The target is a peptidase C39 domain-containing protein from Pseudomonas, possibly just one domain of it. The site is a largely hydrophobic surface of helices and loops toward the start of its chain, and the binder is a nanobody.

Target sequence: MPKTPMIRQTTSNGCAWACIQMILCSHSFEPTLHLPIIPKKITDGIKKVSIRDLSSTFRLYGLRVRSWWLHEHELKNLTLPSIILFGKNHYAILVETNEQFSLIKDPRRGYLRISKTALDRLFGNIAIEILSNKTRQQSNRHS

Starting nanobody: DVQLVESGGGLVQPGGSLRLSCAASESIISLGPMAWYRQGPGEQRELVAVIVPAGIANYADSVKGRFTISRDNAKNMVYLLMSNLRPEDTAVYYCNRNSSEPWGQGTQVTVSS

Folding the sequences together gives this model.
């Protein structure tokens, strides 16, 4: 199983690019993955990257994505790792969540183990789920 | 319009080592992730290793622990260090980053038993 590495952002608006790189490492051997040239606005960390542009970038790499508007208690139903809006205008990776804690890979602050209450306060209600194409059972069992 | 040129292949005995090189005509930072593929006789081309600009790599199970991908952004080079080579590693090796672009000629690695 591919692991999700910790990658830090190099600019104040570089969190999206850091998250993309972490997800690409987790999906390196997906059958549909390919490595096109993507727009510099995604990689240069100068401007904030929209949810739409972030999702479109994963599709350019050949990955399936879904965007969700969720409450914190619904995050346990996602295929992980997923990207979440975390605080104001910031993206981070939700790696694990259970009844006691959540594990976050935050491009700004690194590895975080936070309480369910802290996640509820910090979660911005938007998640981007990245899906495997390996089998229908894996991709269709989220309910 | 990006040219990726592979070199460093050759004939080696089992257990030997080789370092493959991939020279890029453009900055590899702006190209994003880089990868090595290989195609053995009568086989389909397969992904061997990937490295993202941050320097984190991932590998096919068949080469983990034996192969190391690296990048030198200042020199616009990507490398594949292959150690403890086996006859099944015999293949043409290709550097590529965009599956929609033409493949280069590759570099032949032959591991003779």
């Amino acid at each position: 199983m591919p692991k999700t590495p910790m990658i830090r952002q190099t600019t104040s608006n570089g969190c999206a690019w850091a998250c993309i790189q972490m997800i690409l490492c987790s999906h390196s051997f997906e059958p549909t993955l390919h490595l096109p040239i993507i727009p510099k606005k995604i990689t240069d960390g100068i401007k904030k990257v929209s949810i739409r542009d972030l999702s479109s970038t994963f599709r350019l790499y050949g990955l399936r994505v879904r965007s969700w508007w969720l409450h914190e208690h619904e995050l346990k139903n996602l295929t992980l790792p997923s990207i979440i809006l975390f605080g104001k205008n910031h993206y981070a990776i939700l790696v694990e969540t259970n009844e006691q804690f959540s594990l976050i890979k935050d491009p700004r602050r690194g590895y975080l183990r936070i309480s369910k209450t802290a996640l509820d306060r910090l979660f911005g209600n938007i998640a981007i789920e990245i899906l495997s194409n390996k089998t229908r059972q894996q991709s269709n069992r989220h309910s | 319009d990006v040219q990726l040129v592979e070199s460093g292949g050759g004939l080696v005995q089992p257990g030997g080592s080789l370092r493959l090189s991939c020279a890029a005509s453009e900055s590899i930072i702006s190209l994003g992730p880089m990868a090595w593929y290989r195609q053995g006789p009568g086989e389909q081309r397969e992904l061997v290793a990937v490295i993202v600009p941050a320097g984190i790599a991932n590998y096919a199970d068949s080469v983990k622990g034996r192969f190391t991908i690296s990048r030198d952004n200042a020199k616009n080079m990507v490398y594949l260090l292959m150690s403890n080579l086996r006859p099944e590693d015999t293949a043409v090796y290709y550097c590529n980053r965009n599956s929609s672009e033409p493949w280069g000629q590759g570099t032949q690695v032959t591991v003779s038993s």

No experiment stands behind this text: every structure and every verdict on binding is computed. Each variant is built from and compared with the reference, the best design so far. Replacements are always in the binder, which is numbered sequentially rather than by an antibody scheme.

Problem: What does V to E at position 52, in CDR2, do?

Solution: Predicted binding is reduced. The valine rests against target Q21 and C25, whereas the glutamate variant finds no reliable pose. Burying a charge here is probably costly.

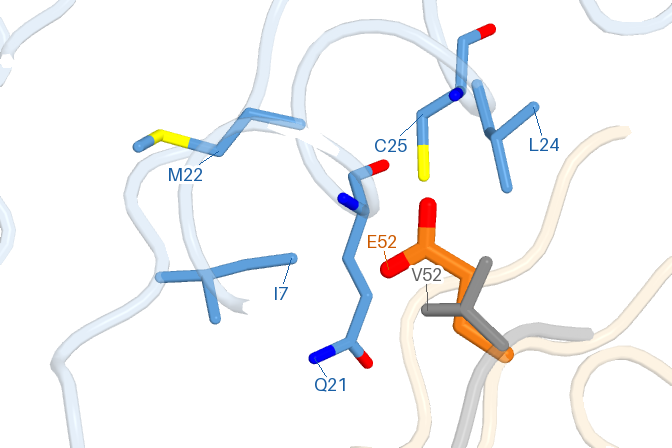
V to E at position 52, overlaid on the reference pose near target Q21 and C25, with the old side chain gray, the new orange and the target blue. In every panel, a dashed line is a polar contact in that particular model; only those that persist from model to model count as bonds in the text.

Problem: How does V to F at position 50, also in CDR2, fare?

Solution: Predicted binding is greatly improved, and this becomes the reference. Valine only grazes target S28 and L35, while phenylalanine packs against target L24, C25, F29 and L33, apparently filling a hydrophobic gap. Binder framework residues Y37 and L47 also gain hydrogen bonds to the backbone of target L33 and P31, respectively.

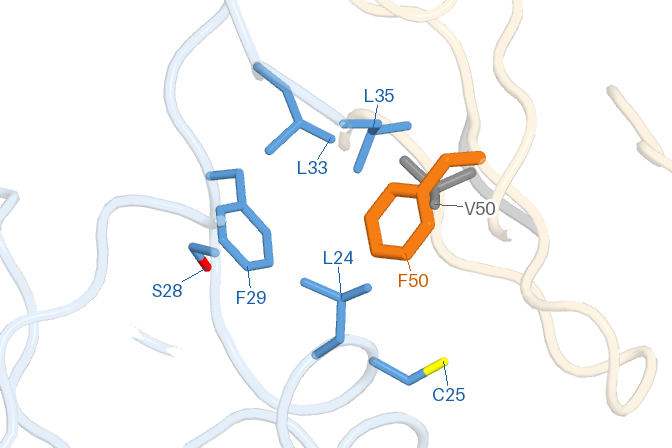
V to F at position 50, among target L24, C25, F29 and L33.

Problem: What follows from A to N at position 54, in CDR2?

Solution: It is expected to hurt. Both residues touch target I7, but the backbone hydrogen bond to target Q21 disappears. New hydrogen bonds form elsewhere as some hydrophobic packing is lost, so the larger, polar side chain may unsettle the fit.

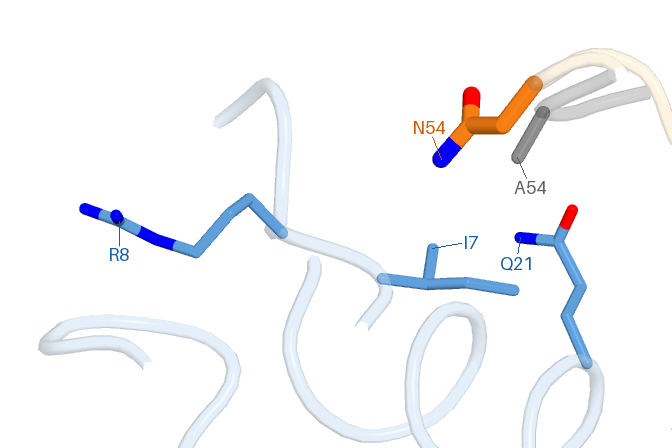
A to N at position 54, beside target I7 and Q21.

Problem: What if V to I at position 52 joins N to F at position 98, in CDR3?

Solution: Predicted binding is sharply reduced, with no dependable pose. The valine fits against target Q21 and C25, and the asparagine hydrogen-bonds to the backbone of target T32 and L33, which a phenylalanine side chain cannot do. Either replacement could be responsible.

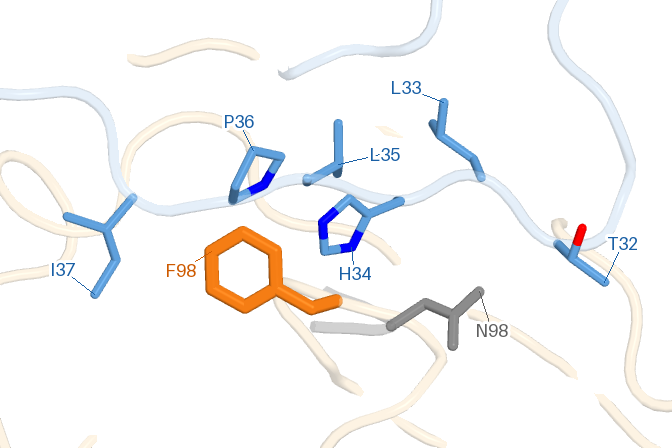
N to F at position 98, overlaid on the reference pose along target T32 to I37.

Problem: How does V to Y at position 52 compare?

Solution: This is expected to hurt badly. Valine's packing against target Q21 and C25 gives way to an uncertain pose. The space probably suits a compact, uncharged side chain and cannot take a ring.

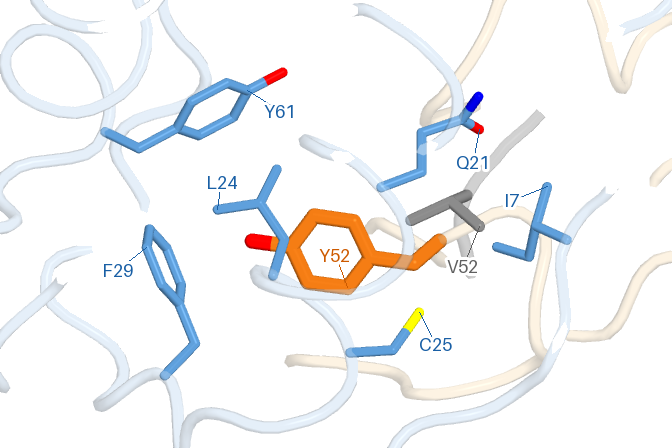
V to Y at position 52, near target Q21, L24 and C25.

Problem: What comes of F to D at position 50 with P to A at position 53?

Solution: Predicted binding is much reduced, and the model cannot place the binder reliably. Aspartate brings a charge to the greasy patch around target L24 and F29, while alanine removes the proline ring that lies against target W17. Both are plausible causes.

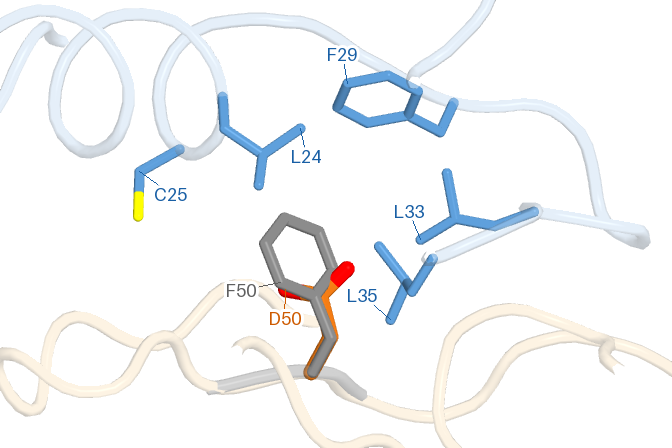
F to D at position 50, overlaid on the reference pose near target L24, F29 and L33.

Problem: What is the effect of P to G at position 33, in CDR1?

Solution: The replacement is expected to hurt greatly. Proline touches target L35 and Y61, and with glycine no convincing pose emerges. Losing the nonpolar side chain likely removes packing and may loosen the loop.

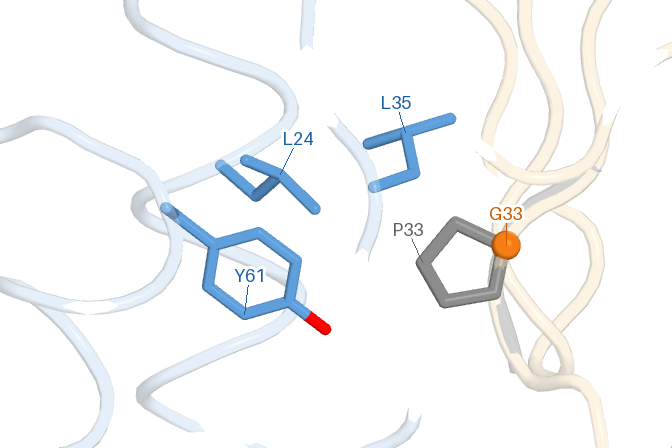
P to G at position 33, near target L35 and Y61.

Problem: Where does F to I at position 50 lead?

Solution: Predicted binding is reduced. Isoleucine reaches only target L35, in place of L24, C25, F29 and L33, and the hydrogen bonds from binder Y37 and L47 vanish. Hydrophobic character alone seems insufficient without the ring's reach.

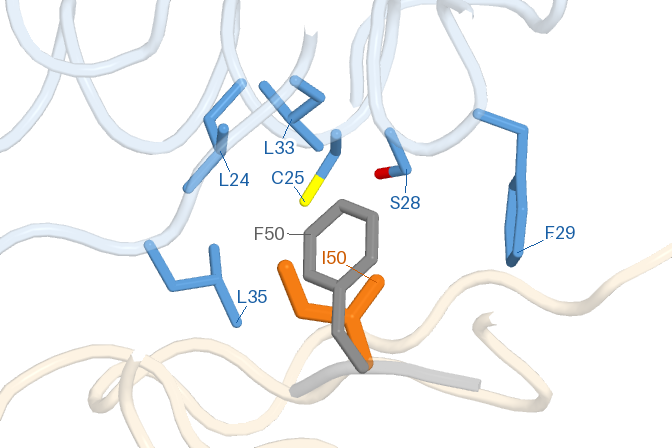
F to I at position 50, among target L24, F29, L33 and L35.

Problem: What happens with P to L at position 53, in CDR2?

Solution: A large reduction in binding is predicted. Proline sits against target W17, but the leucine variant has no settled pose. Proline may both shape the loop and present a compact face to the tryptophan.

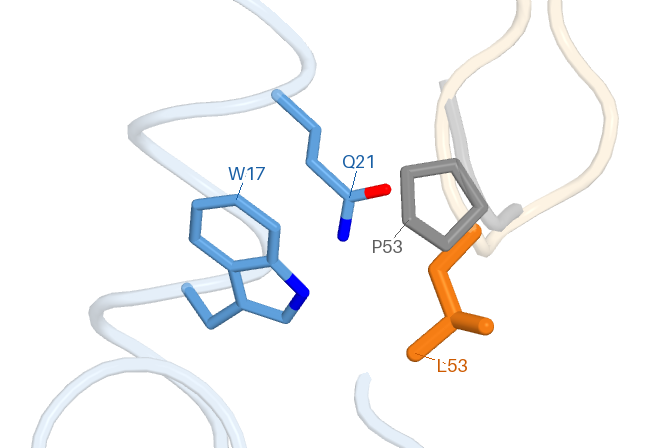
P to L at position 53, beside target W17 and Q21.

Problem: How does N to S at position 98 turn out?

Solution: It is expected to help, and the variant becomes the reference. Asparagine hydrogen-bonds along target T32 to H34, whereas serine bonds to the backbone of target L35 and touches I37. Binder Y37 and F50 also engage target L35, and binder E46 meets target P31, though CDR1 loses some packing. The shorter polar side chain may let the target loop settle more favorably.

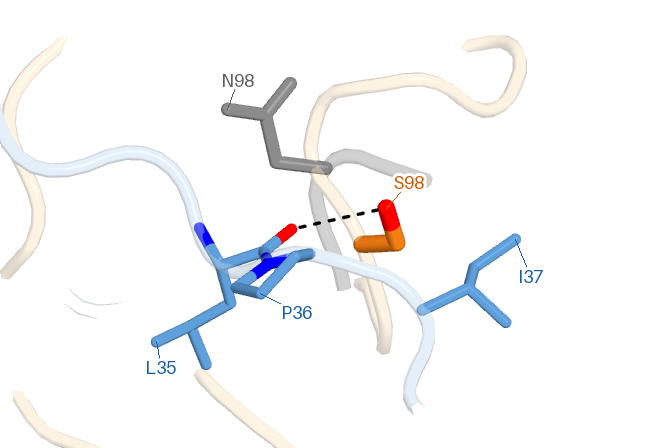
N to S at position 98, with the old binder overlaid on the new pose beside target L35, P36 and I37.

Problem: And N to S at position 58, in CDR2?

Solution: Here predicted binding is reduced. Asparagine hydrogen-bonds to the backbone of target L24 and H27 and leans on F29. Serine instead bonds to target S28 and the C25 backbone, the pose shifts, and binder Y37 and L47 lose hydrogen bonds. Asparagine's length and amide probably keep the partners aligned.

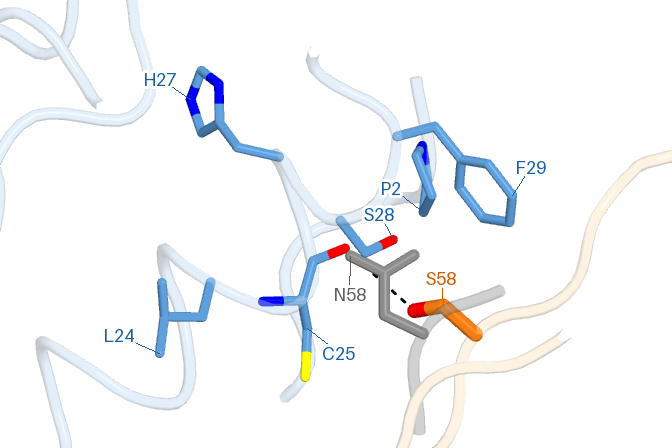
N to S at position 58, near target L24, C25, H27 and S28.

Problem: What does I to V at position 29, in CDR1, produce?

Solution: Predicted binding is essentially unchanged, so the reference stays. Neither residue makes lasting contact with the target, which likely explains the tolerance.

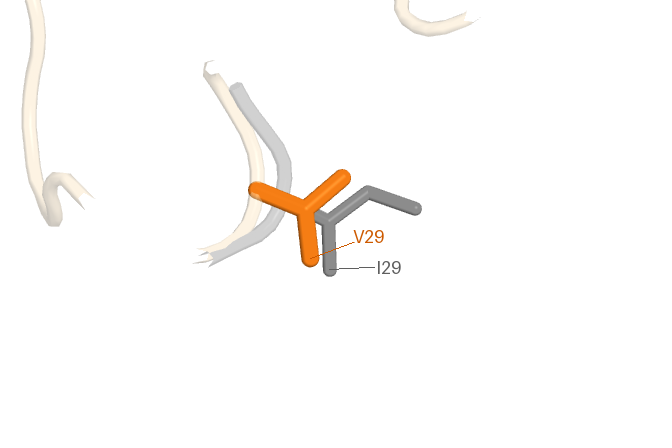
I to V at position 29, with no target residue close enough to show.

Problem: What results from N to G at position 58 with S to N at position 98?

Solution: The pair is expected to hurt severely and yields no trustworthy pose. Glycine has no side chain to bond to target L24 and H27, and asparagine displaces the serine bonded to target L35. An earlier reference holds its pose with that asparagine, which casts suspicion on the glycine without isolating it.

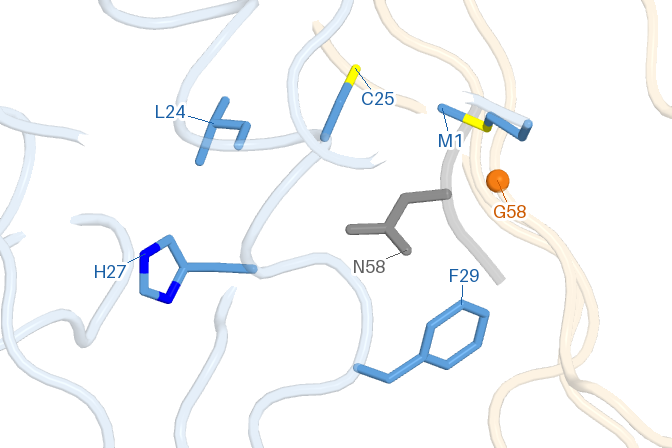
N to G at position 58, near target L24, H27 and F29.

Problem: What about S to G at position 30, in CDR1?

Solution: Predicted binding stays about level, and the serine is kept. This position has no persistent target contact before or after, so its hydroxyl seems to contribute little.

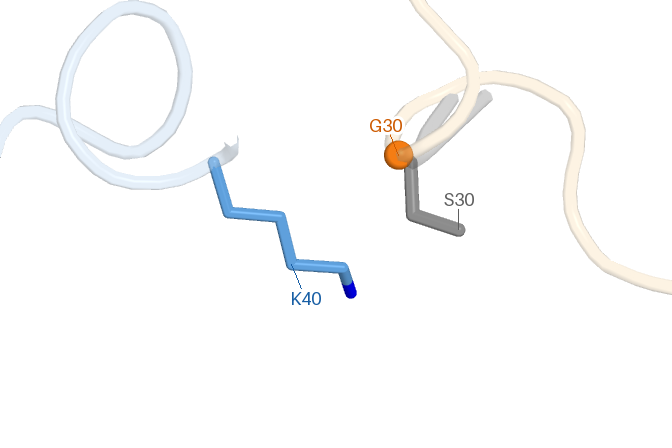
S to G at position 30, with target K40.

Problem: How do S to D at position 30 and F to I at position 50 fare together?

Solution: Predicted binding is heavily reduced, and the pose becomes uncertain. The serine has no regular target partner, but the phenylalanine now packs against target L24, F29 and L35. Isoleucine alone is expected to hurt an earlier reference, making it the likelier cause, though the added charge may contribute.

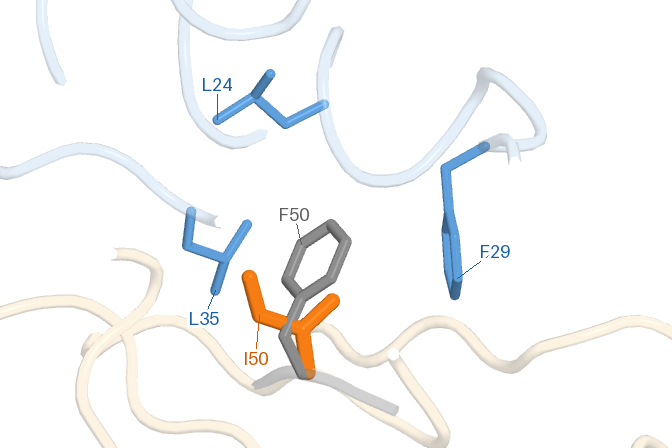
F to I at position 50, overlaid on the reference pose near target L24, F29 and L35.

Problem: What do P to L at position 33 and R to G at position 97, in CDR3, do together?

Solution: Predicted binding is improved, and both are carried into the reference. Proline touches target W17 and I38, while leucine spans target W17, L35 and Y61. Arginine merely brushes target L35 to I37, and glycine only brushes L35. Fuller hydrophobic packing or the removal of a bulky charge could explain the gain; neither replacement is tested alone.

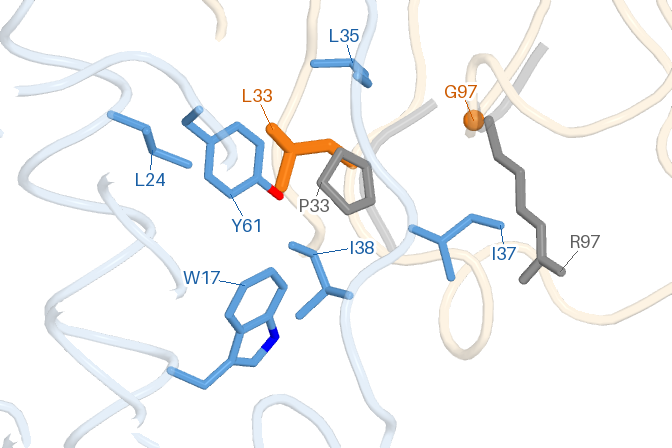
P to L at position 33 and R to G at position 97, near target W17, L35, I37 and Y61.

Problem: What is the result of L to V at position 33?

Solution: It is expected to hurt. Valine keeps target L35 but loses W17 and Y61, suggesting that leucine's extra length matters.

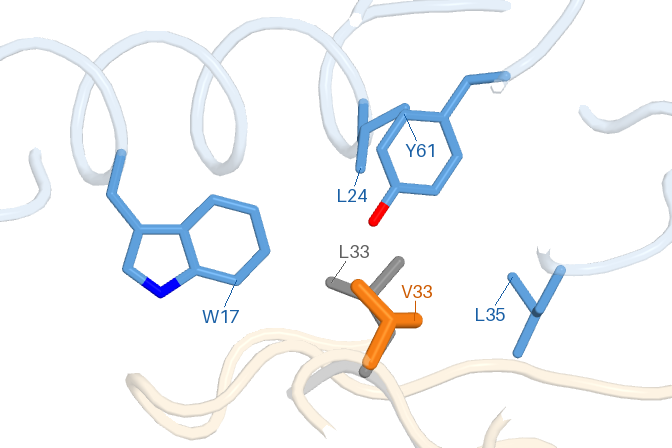
L to V at position 33, near target W17, L35 and Y61.

The best design overall carries L33, F50, G97 and S98. Its modelled interface is confident, and its predicted binding is greatly improved over the start.

Final nanobody: DVQLVESGGGLVQPGGSLRLSCAASESIISLGLMAWYRQGPGEQRELVAFIVPAGIANYADSVKGRFTISRDNAKNMVYLLMSNLRPEDTAVYYCNGSSSEPWGQGTQVTVSS

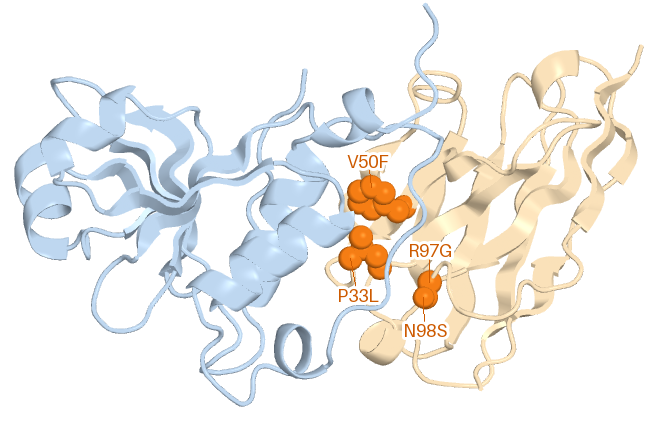
The final complex, with the target pale blue, the binder pale orange and the side chains that differ from the start as orange spheres.

Against this target, the predictions favor hydrophobic side chains matched to the space available. Binder position 50 needs a large ring against target L24, F29 and L35, and position 33 does best with a leucine reaching target W17, L35 and Y61. CDR2 favors compact residues: V52 against target Q21 and C25, P53 against target W17, and A54 beside target I7. Binder I56, never varied, also covers target P5, I7 and C25.

The favored polar contacts go to the target's backbone: binder N58 to target L24 and H27, binder L47 to target P31, and binder Y37 and S99 to target L35. Serine is preferred at position 98, although its own contacts do not persist in the final model. Positions 29 and 30 tolerate the small replacements tried. The predictions argue against charge or bulk at 52, smaller side chains at 50 and 58, leucine at 53, asparagine at 54, and glycine or valine at 33.